# Designing a minibinder for a SiaC family protein

How can a small helical protein settle against a surface that is both oily and charged? This site on a SiaC family regulatory phosphoprotein domain-containing protein sets hydrophobic side chains among acidic ones. Covering the former is usually favorable, whereas stripping water from the latter costs energy.

Target sequence: MTNLNIVATSRTPKITFKTKAGTLLIEGESYPEDVTGFYDPVFAAVNDYLKSPDAKLDVDIKLIYFNSSSARALMELLDMMDAAGAEGARVSIRWYCDGDDDITREFAEDISADIEHISIDIFELTRDD

Starting binder: EDVIRRIAFMLLRYARFLSRLVERGRMSREEARAALREFLREQFEKYRDELEEELREGRRRRQ

The structures are computed, and the effect of each substitution is inferred from a model's assessment of the interface, not measured. Each trial is compared with the baseline, the best design so far. All substitutions are in the binder.

## Q to E at position 43, K to E at position 46

True or false: this variant and the baseline are expected to bind about equally?

Prediction: False; the variant binds worse. In helix 2, Q43 hydrogen-bonds to target E76 and K46 forms a salt bridge with it. E43 instead brings a like charge close, and E46 makes no lasting contact. Trading attraction for repulsion probably explains the decline.

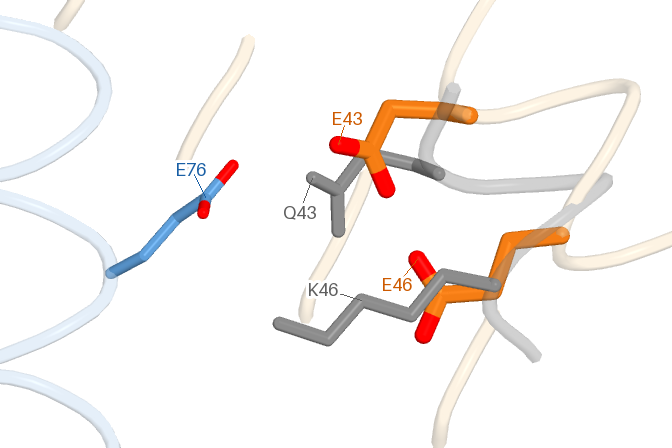
Q to E at position 43 and K to E at position 46 near target E76, with old side chains gray, new ones orange and target residues blue. Each close-up shows one of several predicted models, with close polar atoms joined by dashes; the text goes by what most predictions agree on, which may be fewer bonds.

## M to L at position 10

Could this substitution give the binder a tighter hold?

Prediction: No, the hold stays similar. M10, in helix 1, rests against target M75, E76 and D79. Leucine, also hydrophobic, keeps M75 and D79, while binder F17 loses target F66. The baseline stands.

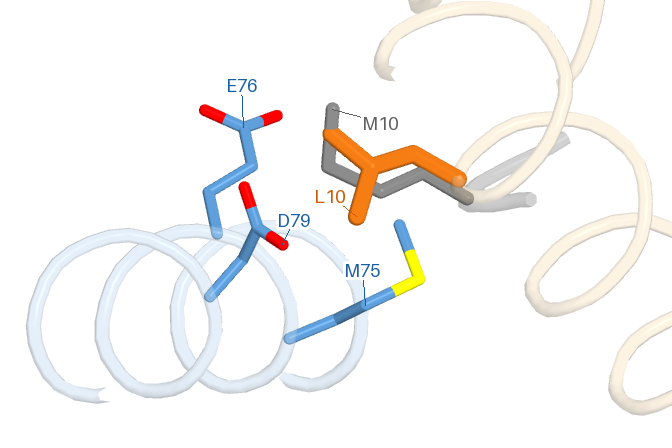
M to L at position 10, with target M75, E76 and D79.

## F to V at position 17, R to N at position 20

Does this pair leave binding better or worse?

Prediction: Far worse. In helix 1, F17 nestles among target F66, S68, A71, I103 and F107, while R20 touches target I103 and pairs with E106 and D110. The variant cannot be placed reliably, so its contacts are unknown. Losing the ring, the charge or both may be responsible.

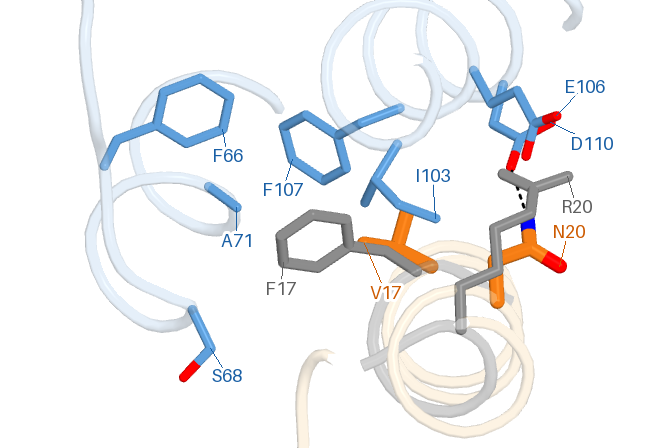
F to V at position 17 and R to N at position 20, with target residues including F66, I103, E106, F107 and D110.

## F to R at position 9, L to F at position 11

If built, would this variant beat the baseline at binding?

Prediction: Most likely, yes. Neither original helix 1 residue steadily touches the target, nor does F11. R9, however, forms a salt bridge with target D79 and lies against D114. That suggests arginine supplies the gain, but the substitutions are not tested separately. Both enter the baseline.

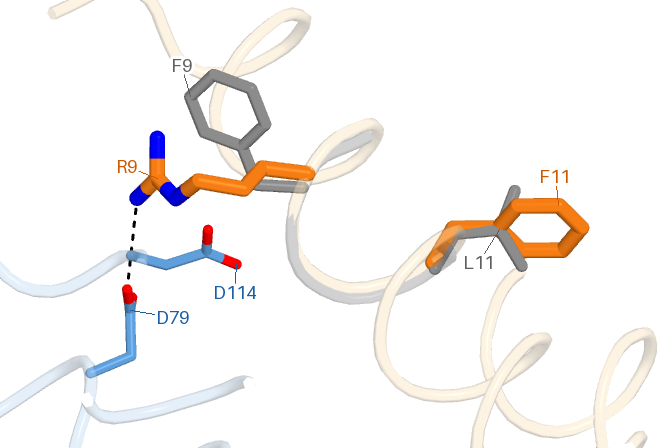
F to R at position 9 and L to F at position 11, with target D79 and D114.

## M to V at position 10, Y to T at position 14

What do these substitutions do to binding?

Prediction: They weaken it. Y14, in helix 1, hydrogen-bonds to the backbone of target S68 and leans on R72 and M75; the shorter threonine keeps only R72. V10 retains target M75 and D79 and adds E76, while salt bridges rearrange elsewhere. Lost reach at position 14 is a plausible cause, though valine may contribute.

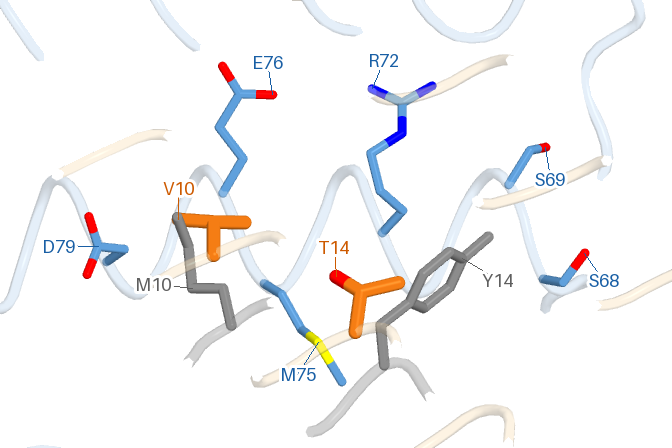
M to V at position 10 and Y to T at position 14, with target residues including S68, R72, M75 and D79.

## R to Y at position 6

What is the consequence for binding?

Prediction: None. R6, in helix 1, forms a salt bridge with target D79, which tyrosine only grazes. Binder R9 also pairs with D79, and binder R24 gains a bridge to target E106; either may cushion the loss. The baseline keeps R6.

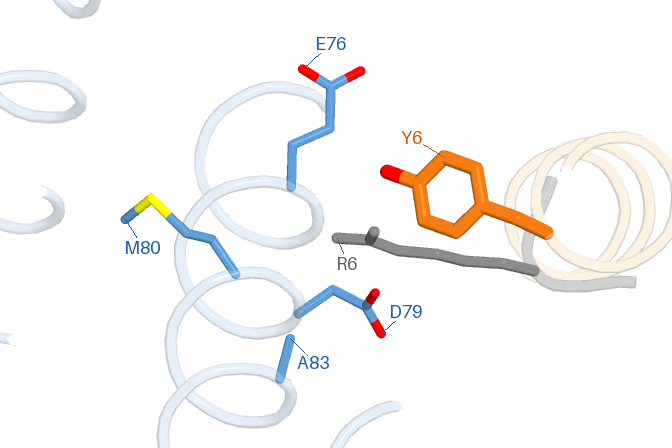
R to Y at position 6, with target E76, D79, M80 and A83.

## R to L at position 13

True or false: this variant is expected to bind about as well as the baseline?

Prediction: False; it binds better. R13, in helix 1, contacts target M75 and I111 and forms a salt bridge with D114. Leucine sits against target M75, D110 and D114, and binder R9 takes over the bridge. A compact hydrophobic side chain seems to suit the spot beside M75 when a neighbor supplies the charge. L13 is carried forward.

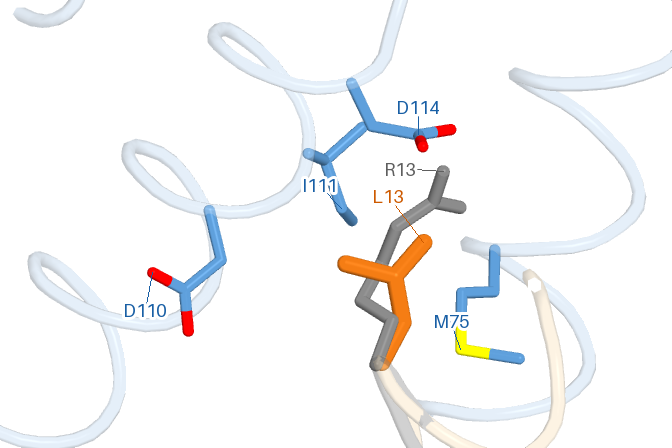
R to L at position 13, with target M75, D110, I111 and D114.

## L to G at position 13

Could glycine here tighten the hold?

Prediction: No, it loosens it. Of leucine's contacts with target M75, D110 and D114, only a faint touch on M75 survives, and binder R9 loses its bridge to D114. Glycine probably leaves a gap and may destabilize the helix. L13 stays.

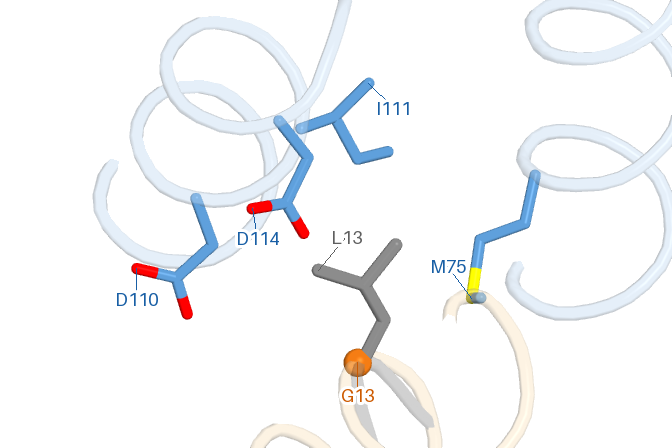
L to G at position 13, with target M75, D110, I111 and D114.

## M to L at position 10, with R9, F11 and L13 present

On this baseline, does leucine leave binding better or worse?

Prediction: Better. As before, leucine keeps target M75 and D79 and gives up E76; binder Y14 also loses some packing against target S68. These contacts do not explain the gain. Since the same substitution is neutral in the starting design, its value appears to depend on the changed neighbors. L10 joins the baseline.

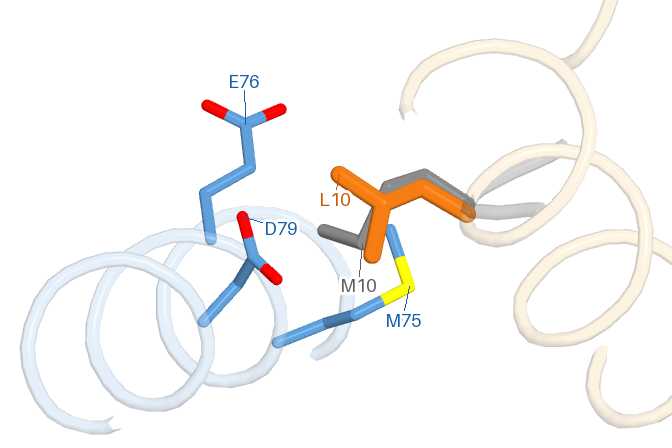
M to L at position 10, with target M75, E76 and D79.

## R to A at position 5

Would this variant, once made, outdo the baseline at binding?

Prediction: Probably not; they would be even. Neither side chain at this helix 1 position holds a contact with the target, which fits the unchanged outcome. R5 remains.

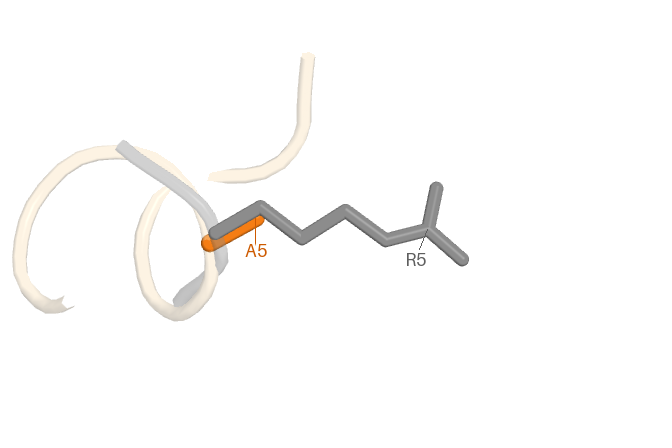
R to A at position 5, with no target residue close enough to draw.

## L to V at position 10, R to Q at position 24

How does this pair affect binding?

Prediction: It weakens binding greatly. Valine keeps target M75 but loses D79, while Q24, late in helix 1, touches target I103 as arginine does. Binder L13 also loses M75, and binder Q43 its hydrogen bond to target E76. The shorter valine may unsettle the packing, but removing a positive charge near an acidic surface could matter too.

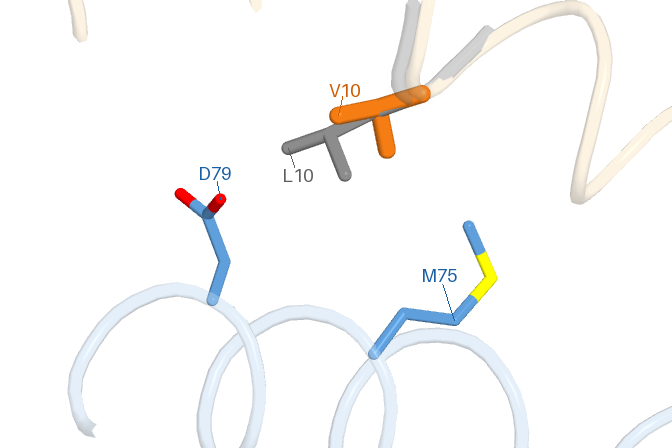
L to V at position 10, with target M75 and D79.

## Y to Q at position 14

Which verdict describes the effect on binding?

Prediction: Decline. Glutamine still meets target R72 and M75 but lacks tyrosine's hydrogen bond to the S68 backbone. Threonine also lacks that bond, which suggests that the long, rigid ring is useful for positioning a hydroxyl there.

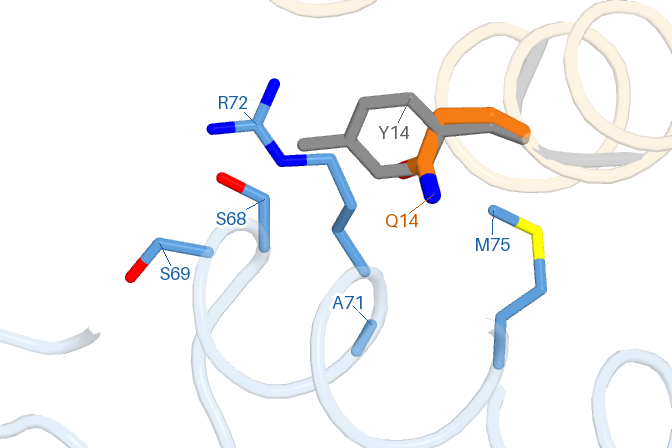
Y to Q at position 14, with target S68, S69, A71, R72 and M75.

## R to I at position 33

True or false: this variant and the baseline have about equal predicted binding?

Prediction: True. Neither arginine nor isoleucine at this helix 2 position steadily engages the target, so the change in chemistry apparently matters little. The baseline is unchanged.

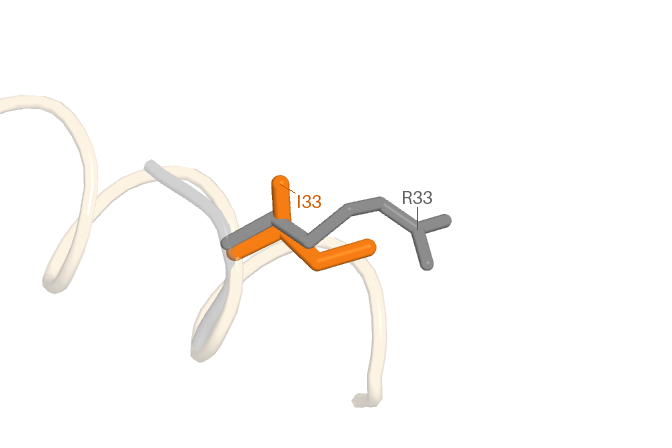
R to I at position 33, with no target residue close enough to draw.

## R to Y at position 60

Could tyrosine here strengthen the binder's grip?

Prediction: No, the grip stays similar. This helix 2 position, near the end of the chain, has no persistent target contact before or after. R60 is retained.

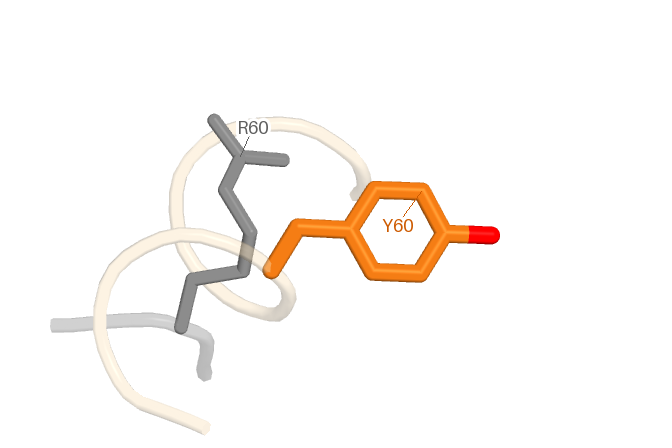
R to Y at position 60, with no target residue close enough to draw.

## R to H at position 6

Is binding better or worse with histidine?

Prediction: Worse. In this baseline R6 only brushes target D79. Histidine hydrogen-bonds to it, and binder Y14 gains packing against target S68. The contacts therefore leave the decline unexplained.

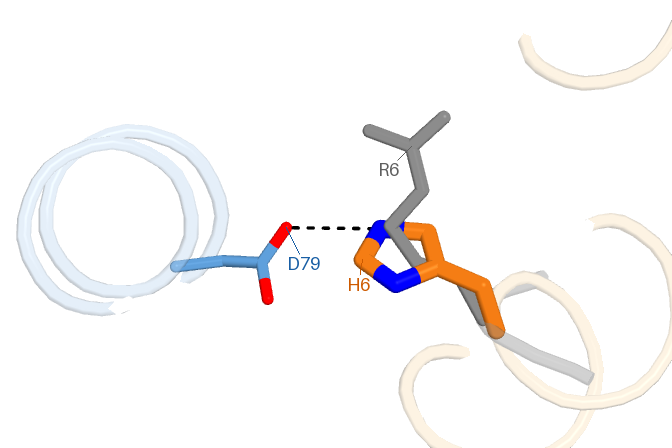
R to H at position 6, with target D79.

## E to P at position 38, Q to H at position 43

Supposing this variant were built, would it bind better than the baseline?

Prediction: Probably not; it would fall short. H43 preserves the hydrogen bond to target E76, and P38 loses only a glancing contact with target R72. Proline lacks a backbone amide hydrogen and may distort helix 2, although its effect cannot be separated from histidine's.

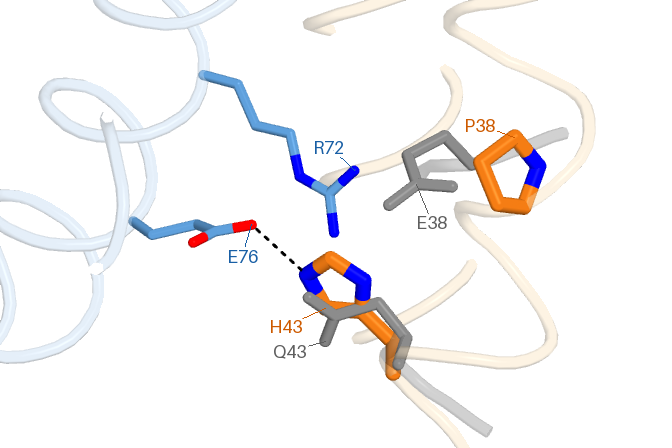
E to P at position 38 and Q to H at position 43, with target R72 and E76.

## M to D at position 27

What does this substitution do to binding?

Prediction: It weakens binding sharply. In the loop between the helices, both residues merely skim target S68, so contacts offer no explanation. Aspartate might disturb the binder's own packing or be repelled by the acidic target.

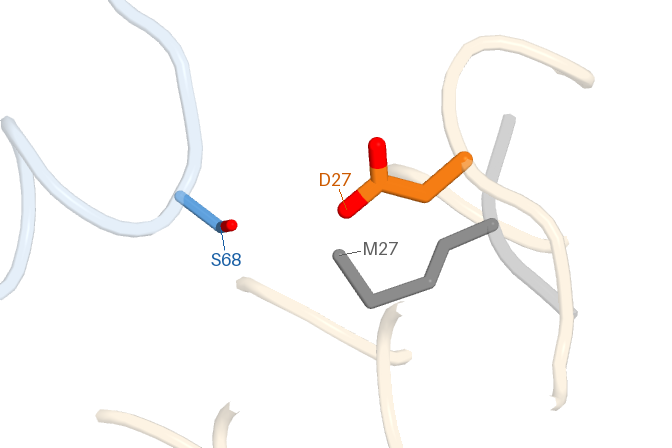
M to D at position 27, with target S68.

## L to Y at position 10

What follows for binding?

Prediction: Decline, and a large one. Tyrosine keeps target M75 and D79 and adds a hydrogen bond to D79. However, binder R9 loses its bridge to D79 and its packing against target D114, while binder L13 trades D114 for target F107 and I111. The bulky ring seems to displace its neighbors, at a cost the new bond cannot repay.

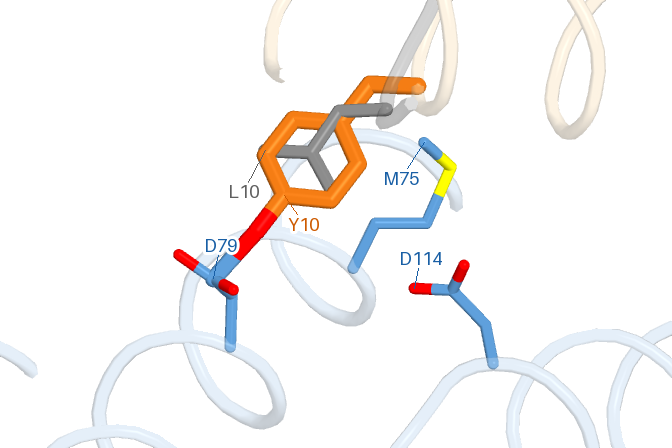
L to Y at position 10, with target M75, D79 and D114.

## The resulting design

The best design carries F to R at position 9, M to L at position 10, L to F at position 11 and R to L at position 13. It is predicted to bind far better than the start, and its interface is modelled with confidence.

Final sequence: EDVIRRIARLFLLYARFLSRLVERGRMSREEARAALREFLREQFEKYRDELEEELREGRRRRQ

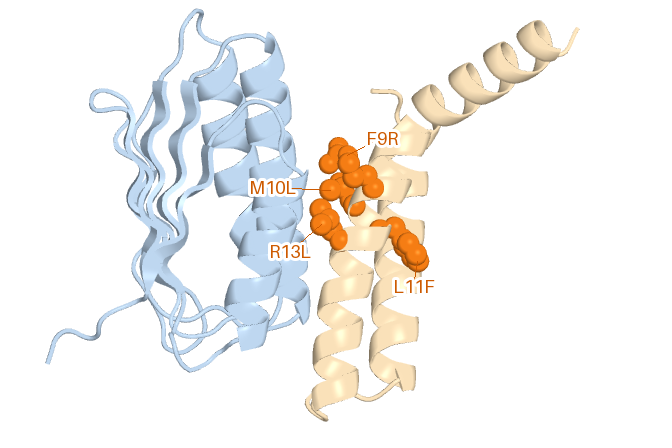
The final complex, with the target pale blue, the binder pale orange and side chains that differ from the start as orange spheres.

## What this target wants from a binder

The predictions favor a hydrophobic face on helix 1. Leucines at positions 10 and 13 cover target M75, tyrosine at 14 reaches the target S68 backbone, and phenylalanine at 17 sits among target F66, I103 and F107. Binder L21 and R24 add packing against I103, and F39, from helix 2, against target R72 and M75.

Around this face, they favor complementary polar groups. Binder R9 pairs with target D79 and D114, R16 with target D110, R20 with target E106 and D110, and R26 with target D101. Binder Q43 and K46 meet target E76, and E42 pairs with target R72. Support for these pairings, and for F17, comes from modelled contacts or combined substitutions only.

The predictions disfavor tyrosine at 10, glycine at 13, glutamine at 14, histidine at 6 and aspartate at 27. They also disfavor the combinations that put acids at 43 and 46, valine at 10, proline at 38, or smaller residues at 17 and 20. An added hydrogen bond does not ensure better predicted binding, and a neutral substitution can be worth revisiting once its neighbors change.